Designing a minibinder for a sulfur carrier protein

How does a small helical protein grip a surface that mixes greasy side chains, charged groups and bare backbone? Burying the greasy parts pays, but any polar group that loses its water needs a new partner. That is the problem posed by the sulfur carrier subunit of molybdopterin synthase from Actinopolyspora.

The target: MEPERNVPTSRPEHAGGAATDSPERAPSGGVRVLVRYFAGARAAAGTAEENVEVTPAEADSGVTVSDVLRQVLAAHDARLGRVVAACSFLVDGVAVRDESTPVSDGSEVDVLPPFAGG

The starting binder, 67 residues long: PELSPAEQDEEILERLKEIVEKQAKTKTKKEMIKDFKEEAKLFLGKNPEIFKKFYKFFKEKIKEVKQ

Modelled complex:
Amino acid sequence: MEPERNVPTSRPEHAGGAATDSPERAPSGGVRVLVRYFAGARAAAGTAEENVEVTPAEADSGVTVSDVLRQVLAAHDARLGRVVAACSFLVDGVAVRDESTPVSDGSEVDVLPPFAGG
Amino acid sequence: PELSPAEQDEEILERLKEIVEKQAKTKTKKEMIKDFKEEAKLFLGKNPEIFKKFYKFFKEKIKEVKQ
Repeated sequence: MEPERNVPTSRPEHAGGAATDSPERAPSGGVRVLVRYFAGARAAAGTAEENVEVTPAEADSGVTVSDVLRQVLAAHDARLGRVVAACSFLVDGVAVRDESTPVSDGSEVDVLPPFAGG
Repeated sequence: PELSPAEQDEEILERLKEIVEKQAKTKTKKEMIKDFKEEAKLFLGKNPEIFKKFYKFFKEKIKEVKQ
């Protein structure tokens, strides 16, 4: 009678874990922003508008225009990035002077290319 | 077919007008004038015809503001 041989236990080094993130997770401290694209920015974005979920760079800080733009550029290709580099922005109808401008949940961000100058 | 440069500029002007109409419902005259000055910089030295159209529209809408 031959004794049963134990299966040697070799653990694979890799964790078989899938990505733990779920896109359905409600943002904590994040905001939802409606981004609107005009003229050449609309053509480059492939849409006239979109909702963008934005979280702050730091958990206790507010969301800024810089954070919105980072999220937008991460979701689009380099074509939009080149157009956006030349654009002006409005937050809730107010011209943005610098990208540290705060943005609130439910805000609208307009992406305005420079006037063609006609 | 793509928009001409003039049509692109008119599209942006129409958005600025829409924004002013919304602001007239909720903002004071002082707040609207401050915002207009910043938005008008978009035209500075570039498109005097579009600026004139926006300024005329703004002046009419500011009269409707209660504060």

All structures and binding effects here are computer predictions, not measurements.

At the start, the binder's first helix lies across target F38, A39 and the stretch from L112 to A116, while binder F43 and I50 also meet target F115. Every mutation is in the binder, and each variant is compared with the parent, the best design so far.

What does D35N do in the second helix?

Result: computed binding goes up, and this variant becomes the parent. The aspartate only grazes target V94, whereas the asparagine hydrogen-bonds to the backbone of target G93 and A95. An amide can donate hydrogen bonds as well as accept them, which probably suits this loop better than a carboxylate does.

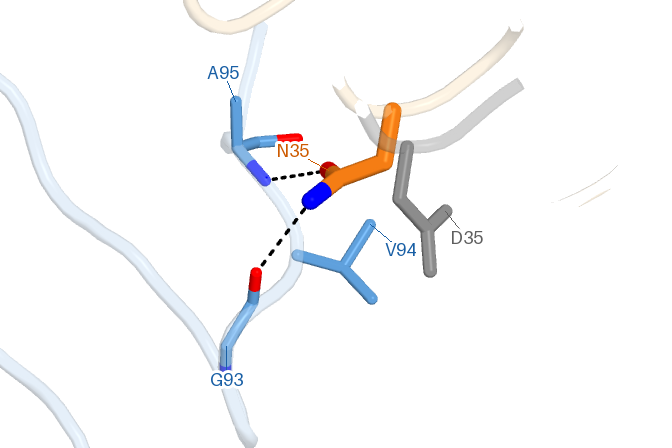
D35N beside target G93, V94 and A95, with the old side chain gray, the new one orange and target residues blue. These views use one predicted model apiece and draw its polar contacts as dashes; the text follows the consensus of the predictions, so the two can differ.

What about D9N, R15H, I50L and E64L together?

Result: computed binding holds about level, so the parent stays. Histidine 15 avoids the arginine's like-charge encounter with target R36, but trades salt bridges to target E108 and D110 for a hydrogen bond to D110. Binder N35 also loses its backbone bonds, so gains and losses may cancel.

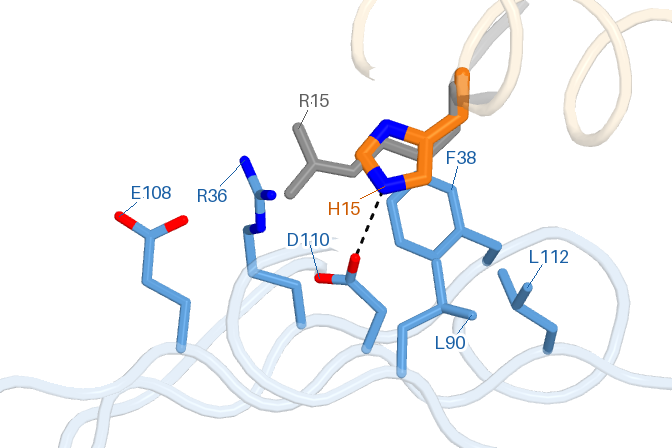
R15H with target R36, F38, E108 and D110.

Does L44F, in the loop after the second helix, make a difference?

Result: the model finds binding about as likely as before, and the parent is kept. The phenylalanine reaches target F115, which the leucine does not steadily touch, while binder N47 loses target G117. An added contact need not be a net gain.

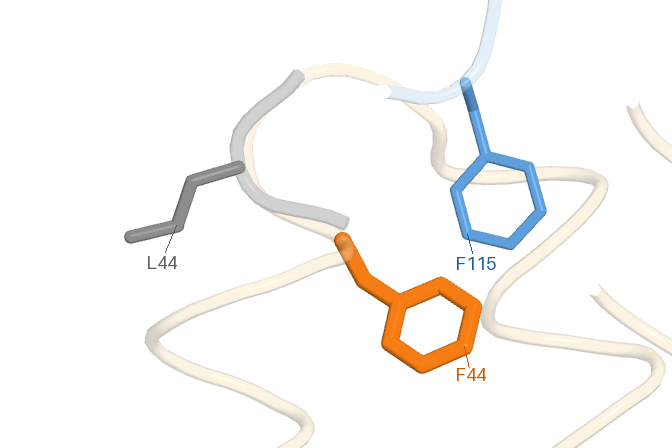
L44F with target F115.

Suppose D9N and R15H come with I19V and E38I?

Result: computed binding rises sharply, and all four mutations carry forward. Glutamate 38 hardly reaches target A95, but isoleucine rests against both A95 and R97, plausibly offering them a better nonpolar surface. Valine 19 keeps the contact with target G93. Since D9N and R15H belonged to a neutral set earlier, the other two are tempting explanations, but neither is tested alone.

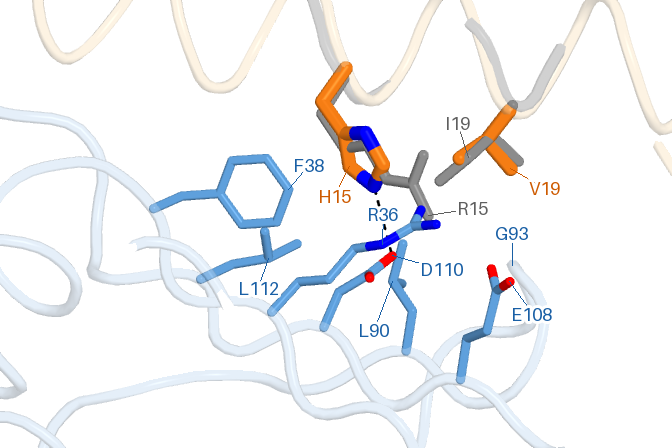
R15H and I19V with target R36, F38, G93 and D110.

How does the new parent respond to E11Y, I12L, L42A and L44V?

Result: this variant is far less likely to bind, by the model, and is dropped. It cannot be placed on the target with confidence. In the parent, binder E11 pairs with target R42, and binder I12 sits against target A39, P113 and F115. Disturbing these neighbors together may be costly, but no single cause can be identified.

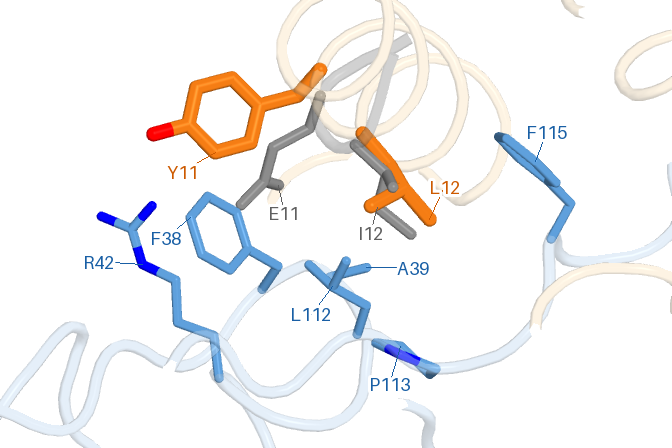
I12L and E11Y with target F38, A39, R42, P113 and F115.

What happens with E39I, L44F, G45L and I50L?

Result: up goes computed binding, making this the parent. Positions 44 and 50 still touch target F115, isoleucine 39 only brushes target A95, and leucine 45 has no stable partner. Elsewhere, binder H15 gains target L112 and binder L42 gains target S88. The benefit may come from the binder settling differently, and it belongs to the set as a whole.

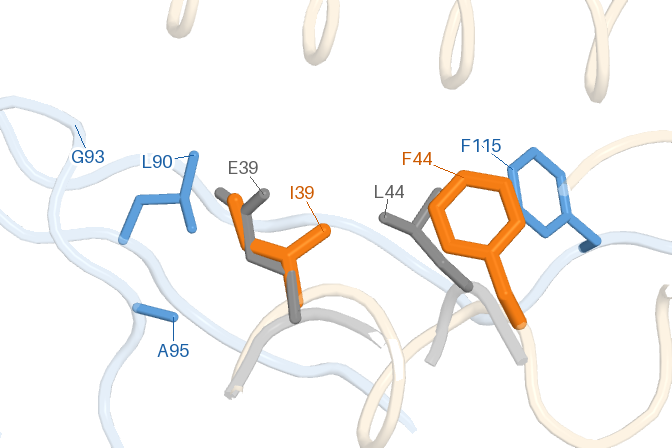
E39I and L44F with target L90, G93, A95 and F115.

What does a larger ring do in H15Y?

Result: computed binding scarcely moves, and histidine stays. Tyrosine keeps the contact with target F38 and the hydrogen bond to target D110, though it loses L112. Either polar ring seems able to serve here.

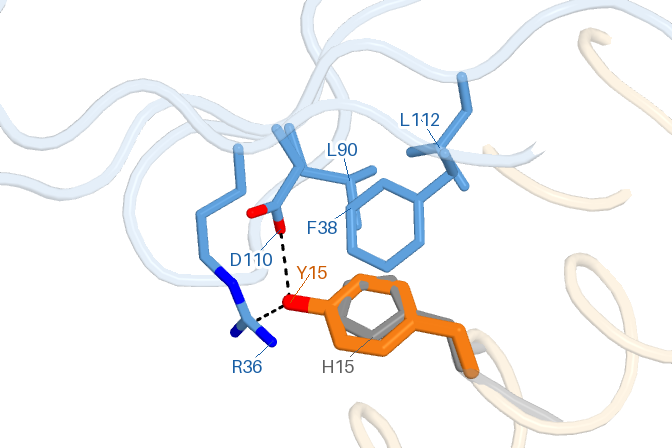
H15Y with target F38, D110 and L112.

And if we combine P5V, I38F, I39P and N47L?

Result: computed binding drops steeply, so the parent stands. Valine 5 picks up target A116 and G118, but the binder's new phenylalanine 38 gives up the isoleucine's fit against target A95 and R97. Binder N35 loses its bond to target G93. Proline lacks a backbone NH and may distort the second helix, although its share of the loss is unknown.

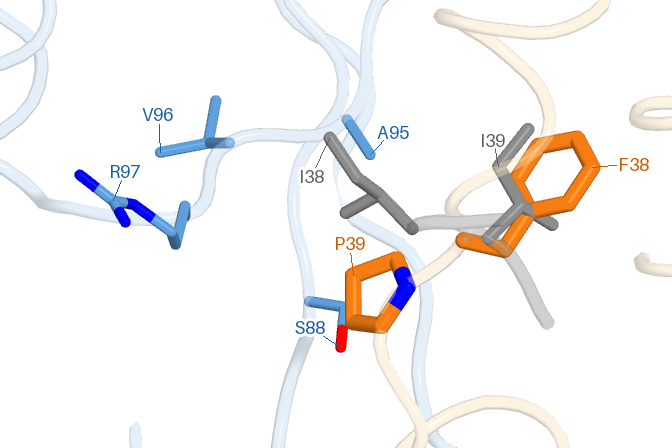
I38F and I39P with target A95, V96 and R97.

How does N35M compare?

Result: by the model, it is less likely to bind, and asparagine remains. Methionine makes no lasting target contact, forfeiting the bonds to target G93 and A95, and nearby binder I38 and L42 lose contacts too. A flexible nonpolar chain apparently cannot replace the amide.

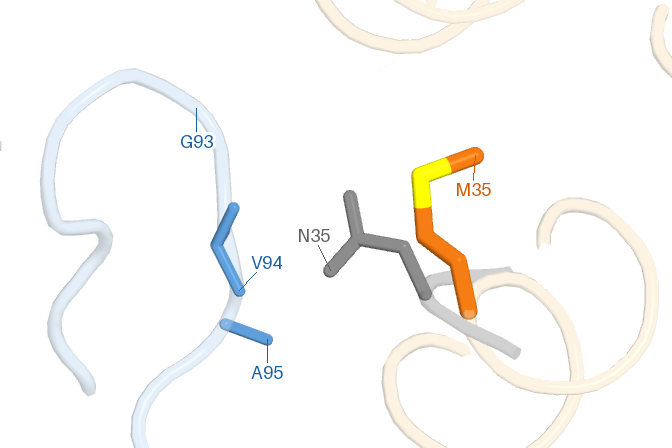
N35M with target G93, V94 and A95.

What follows from N9E, E11M, L42K and F43M?

Result: a large fall in computed binding leaves the parent in place. Methionine 11 loses the salt bridge to target R42 and the bond to target A39's backbone. Methionine 43 gains a backbone bond to target F115 but loses S88, and binder I12 slips off target A39 and P113. The damage is too widespread to assign to one mutation.

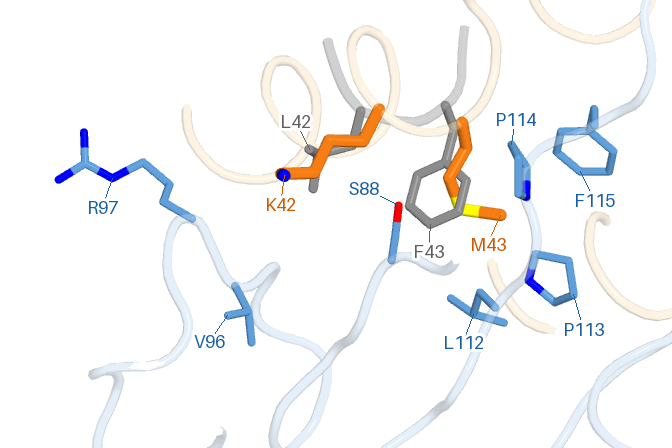
F43M and L42K with target S88, L112 and F115.

Where do E11M, N35D, F43L and N47M lead?

Result: the model rates binding far less likely, and none is kept. No reliable bound arrangement emerges. The set reverses the favorable D35N while removing the partner of target R42 and the ring against target L112 and F115, so several losses may add up.

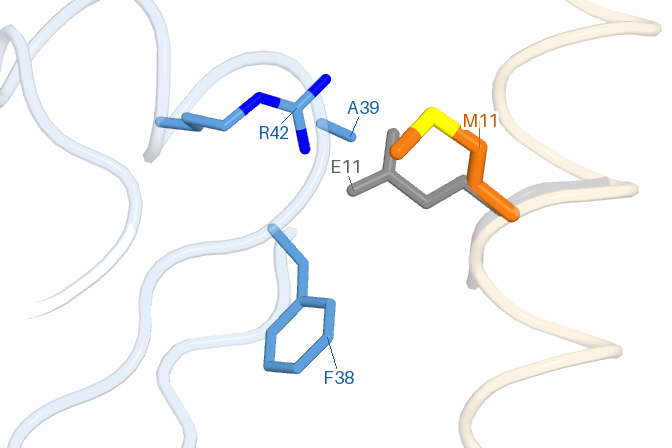
E11M with target F38, A39 and R42, the variant laid onto the parent's pose.

What is the effect of N9W alone?

Result: computed binding goes down a long way, and the parent is retained. Asparagine lies against target F115 and A116 and hydrogen-bonds to the A116 backbone, whereas tryptophan keeps only the F115 contact. Binder H15 and N47 also lose contacts, suggesting that the bulky ring shifts the binder.

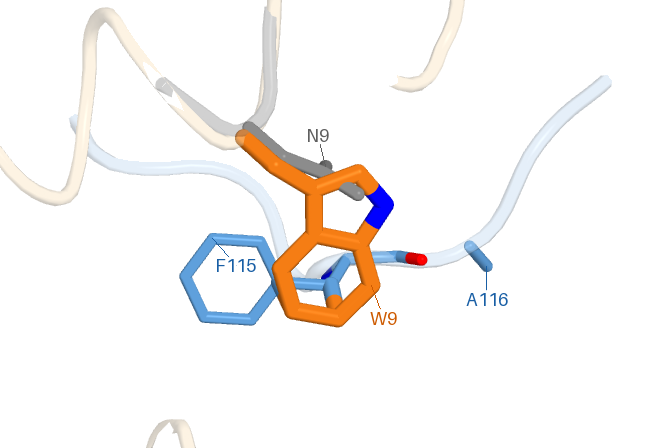
N9W with target F115 and A116, the old binder laid onto the new pose.

Now what about V19T, N35Y, L42N and N47V?

Result: this combination is much less likely to bind, by the model, and is set aside. Asparagine 42 adds hydrogen bonds to target S88 and V96. Tyrosine 35, however, touches target V94 without the amide's backbone bonds, and binder Q23 loses its bond to target G93. Poorer pairing with that loop is a plausible, unisolated cause.

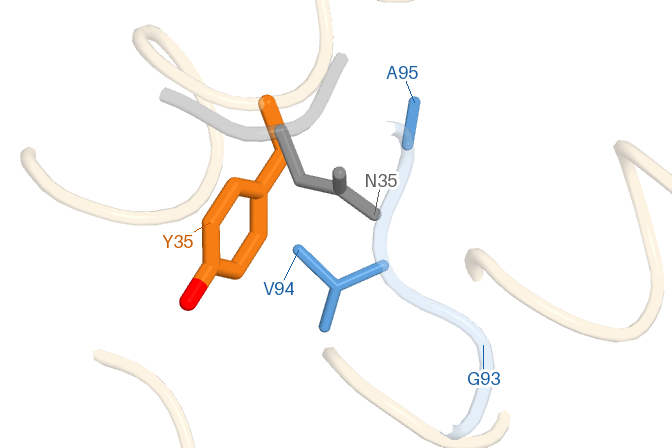
N35Y with target G93, V94 and A95.

Does Q23H change anything?

Result: computed binding is essentially unchanged, so glutamine stays. Its hydrogen bond to the backbone of target G93 gives way to a histidine bond to the backbone of target D92, apparently an even exchange.

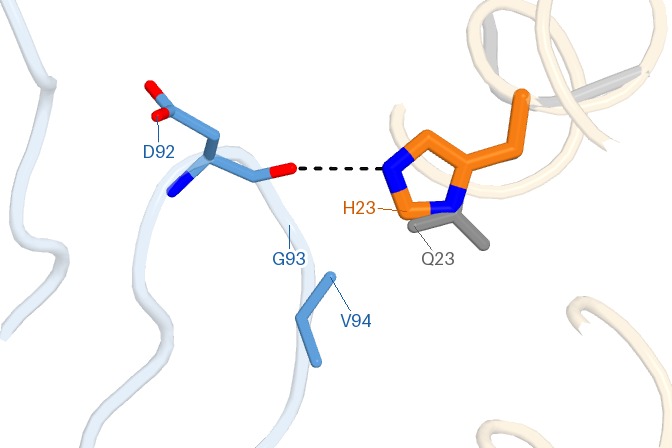
Q23H with target D92 and G93.

How do E11M, L13P, F43I and F44L fare?

Result: computed binding falls heavily, and the parent continues. Positions 13, 43 and 44 all lose target F115, while binder N9 lets go of target A116. Stripping the cover from F115 probably hurts, as may a proline inside the first helix. The salt bridge to target R42 disappears too.

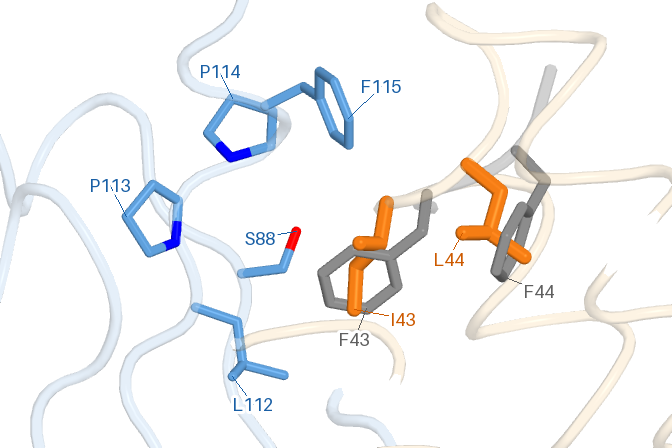
F43I and F44L with target S88, L112 and F115.

What do Q8R, E11V, I12V and Q23G bring?

Result: the model sees about the same likelihood of binding, and the parent is unchanged. Valine 11 retains target F38 without the R42 salt bridge, and glycine 23 loses target G93. Valine 12 still meets target P113 and F115, while arginine 8 adds target A116. The salt bridge is dispensable in this setting, which cautions against blaming earlier losses on position 11 alone.

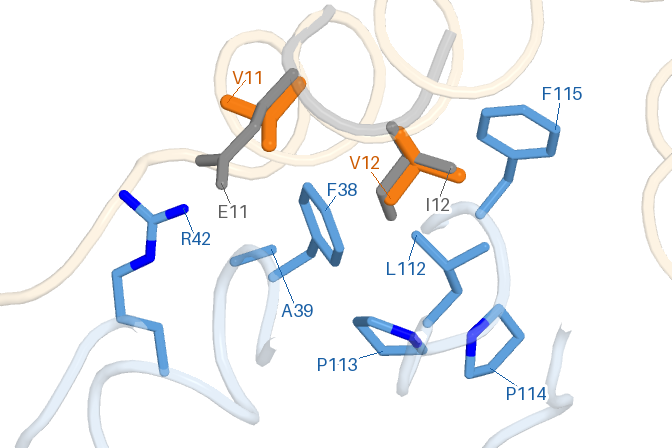
I12V and E11V with target F38, R42, P113 and F115.

What happens with N35V?

Result: computed binding goes down sharply, so asparagine is kept. Valine cannot hydrogen-bond through its side chain and has no steady contact with the target loop. Its branched shape is also awkward in a helix, though the contacts alone do not explain why it fares worse than methionine.

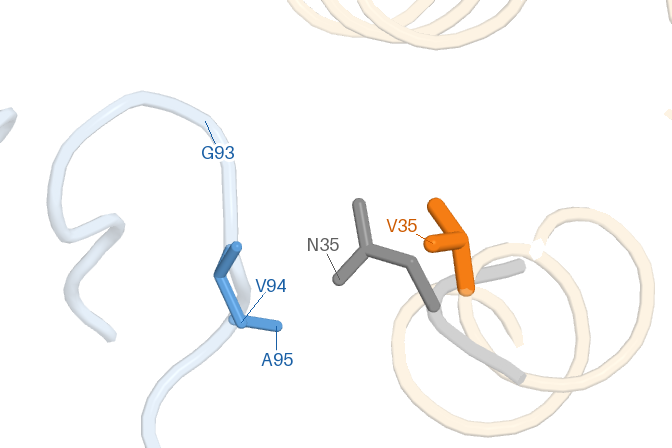
N35V with target G93, V94 and A95.

The best design overall is the parent formed by E39I, L44F, G45L and I50L, which also carries D35N, D9N, R15H, I19V and E38I. It is predicted to bind far better than the start, with a confidently modelled interface.

Its sequence: PELSPAEQNEEILEHLKEVVEKQAKTKTKKEMIKNFKIIAKLFFLKNPELFKKFYKFFKEKIKEVKQ

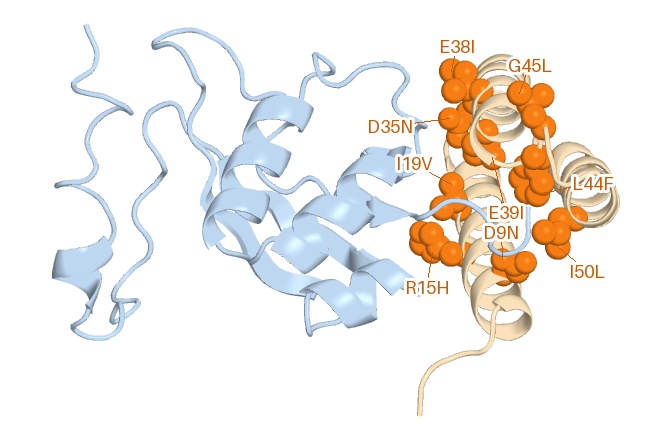
The final complex, with the target pale blue, the binder pale orange and side chains that differ from the start as orange spheres.

So what does this target want? The predictions most clearly favor asparagine at binder position 35, bonding to the backbone of target G93 and A95, and a compact polar residue at position 9, bonding to target A116. They favor nonpolar cover for target F115 from binder I12, L13, F43, F44 and L50, with isoleucine 38 against target A95 and R97, though this evidence comes mostly from combined mutations. Position 15 accepts histidine or tyrosine beside target F38 and D110, and positions 11 and 23 allow some freedom. The predictions argue against tryptophan at 9, aspartate or nonpolar side chains at 35 and, less directly, prolines within the binding helices or combinations that uncover target F115.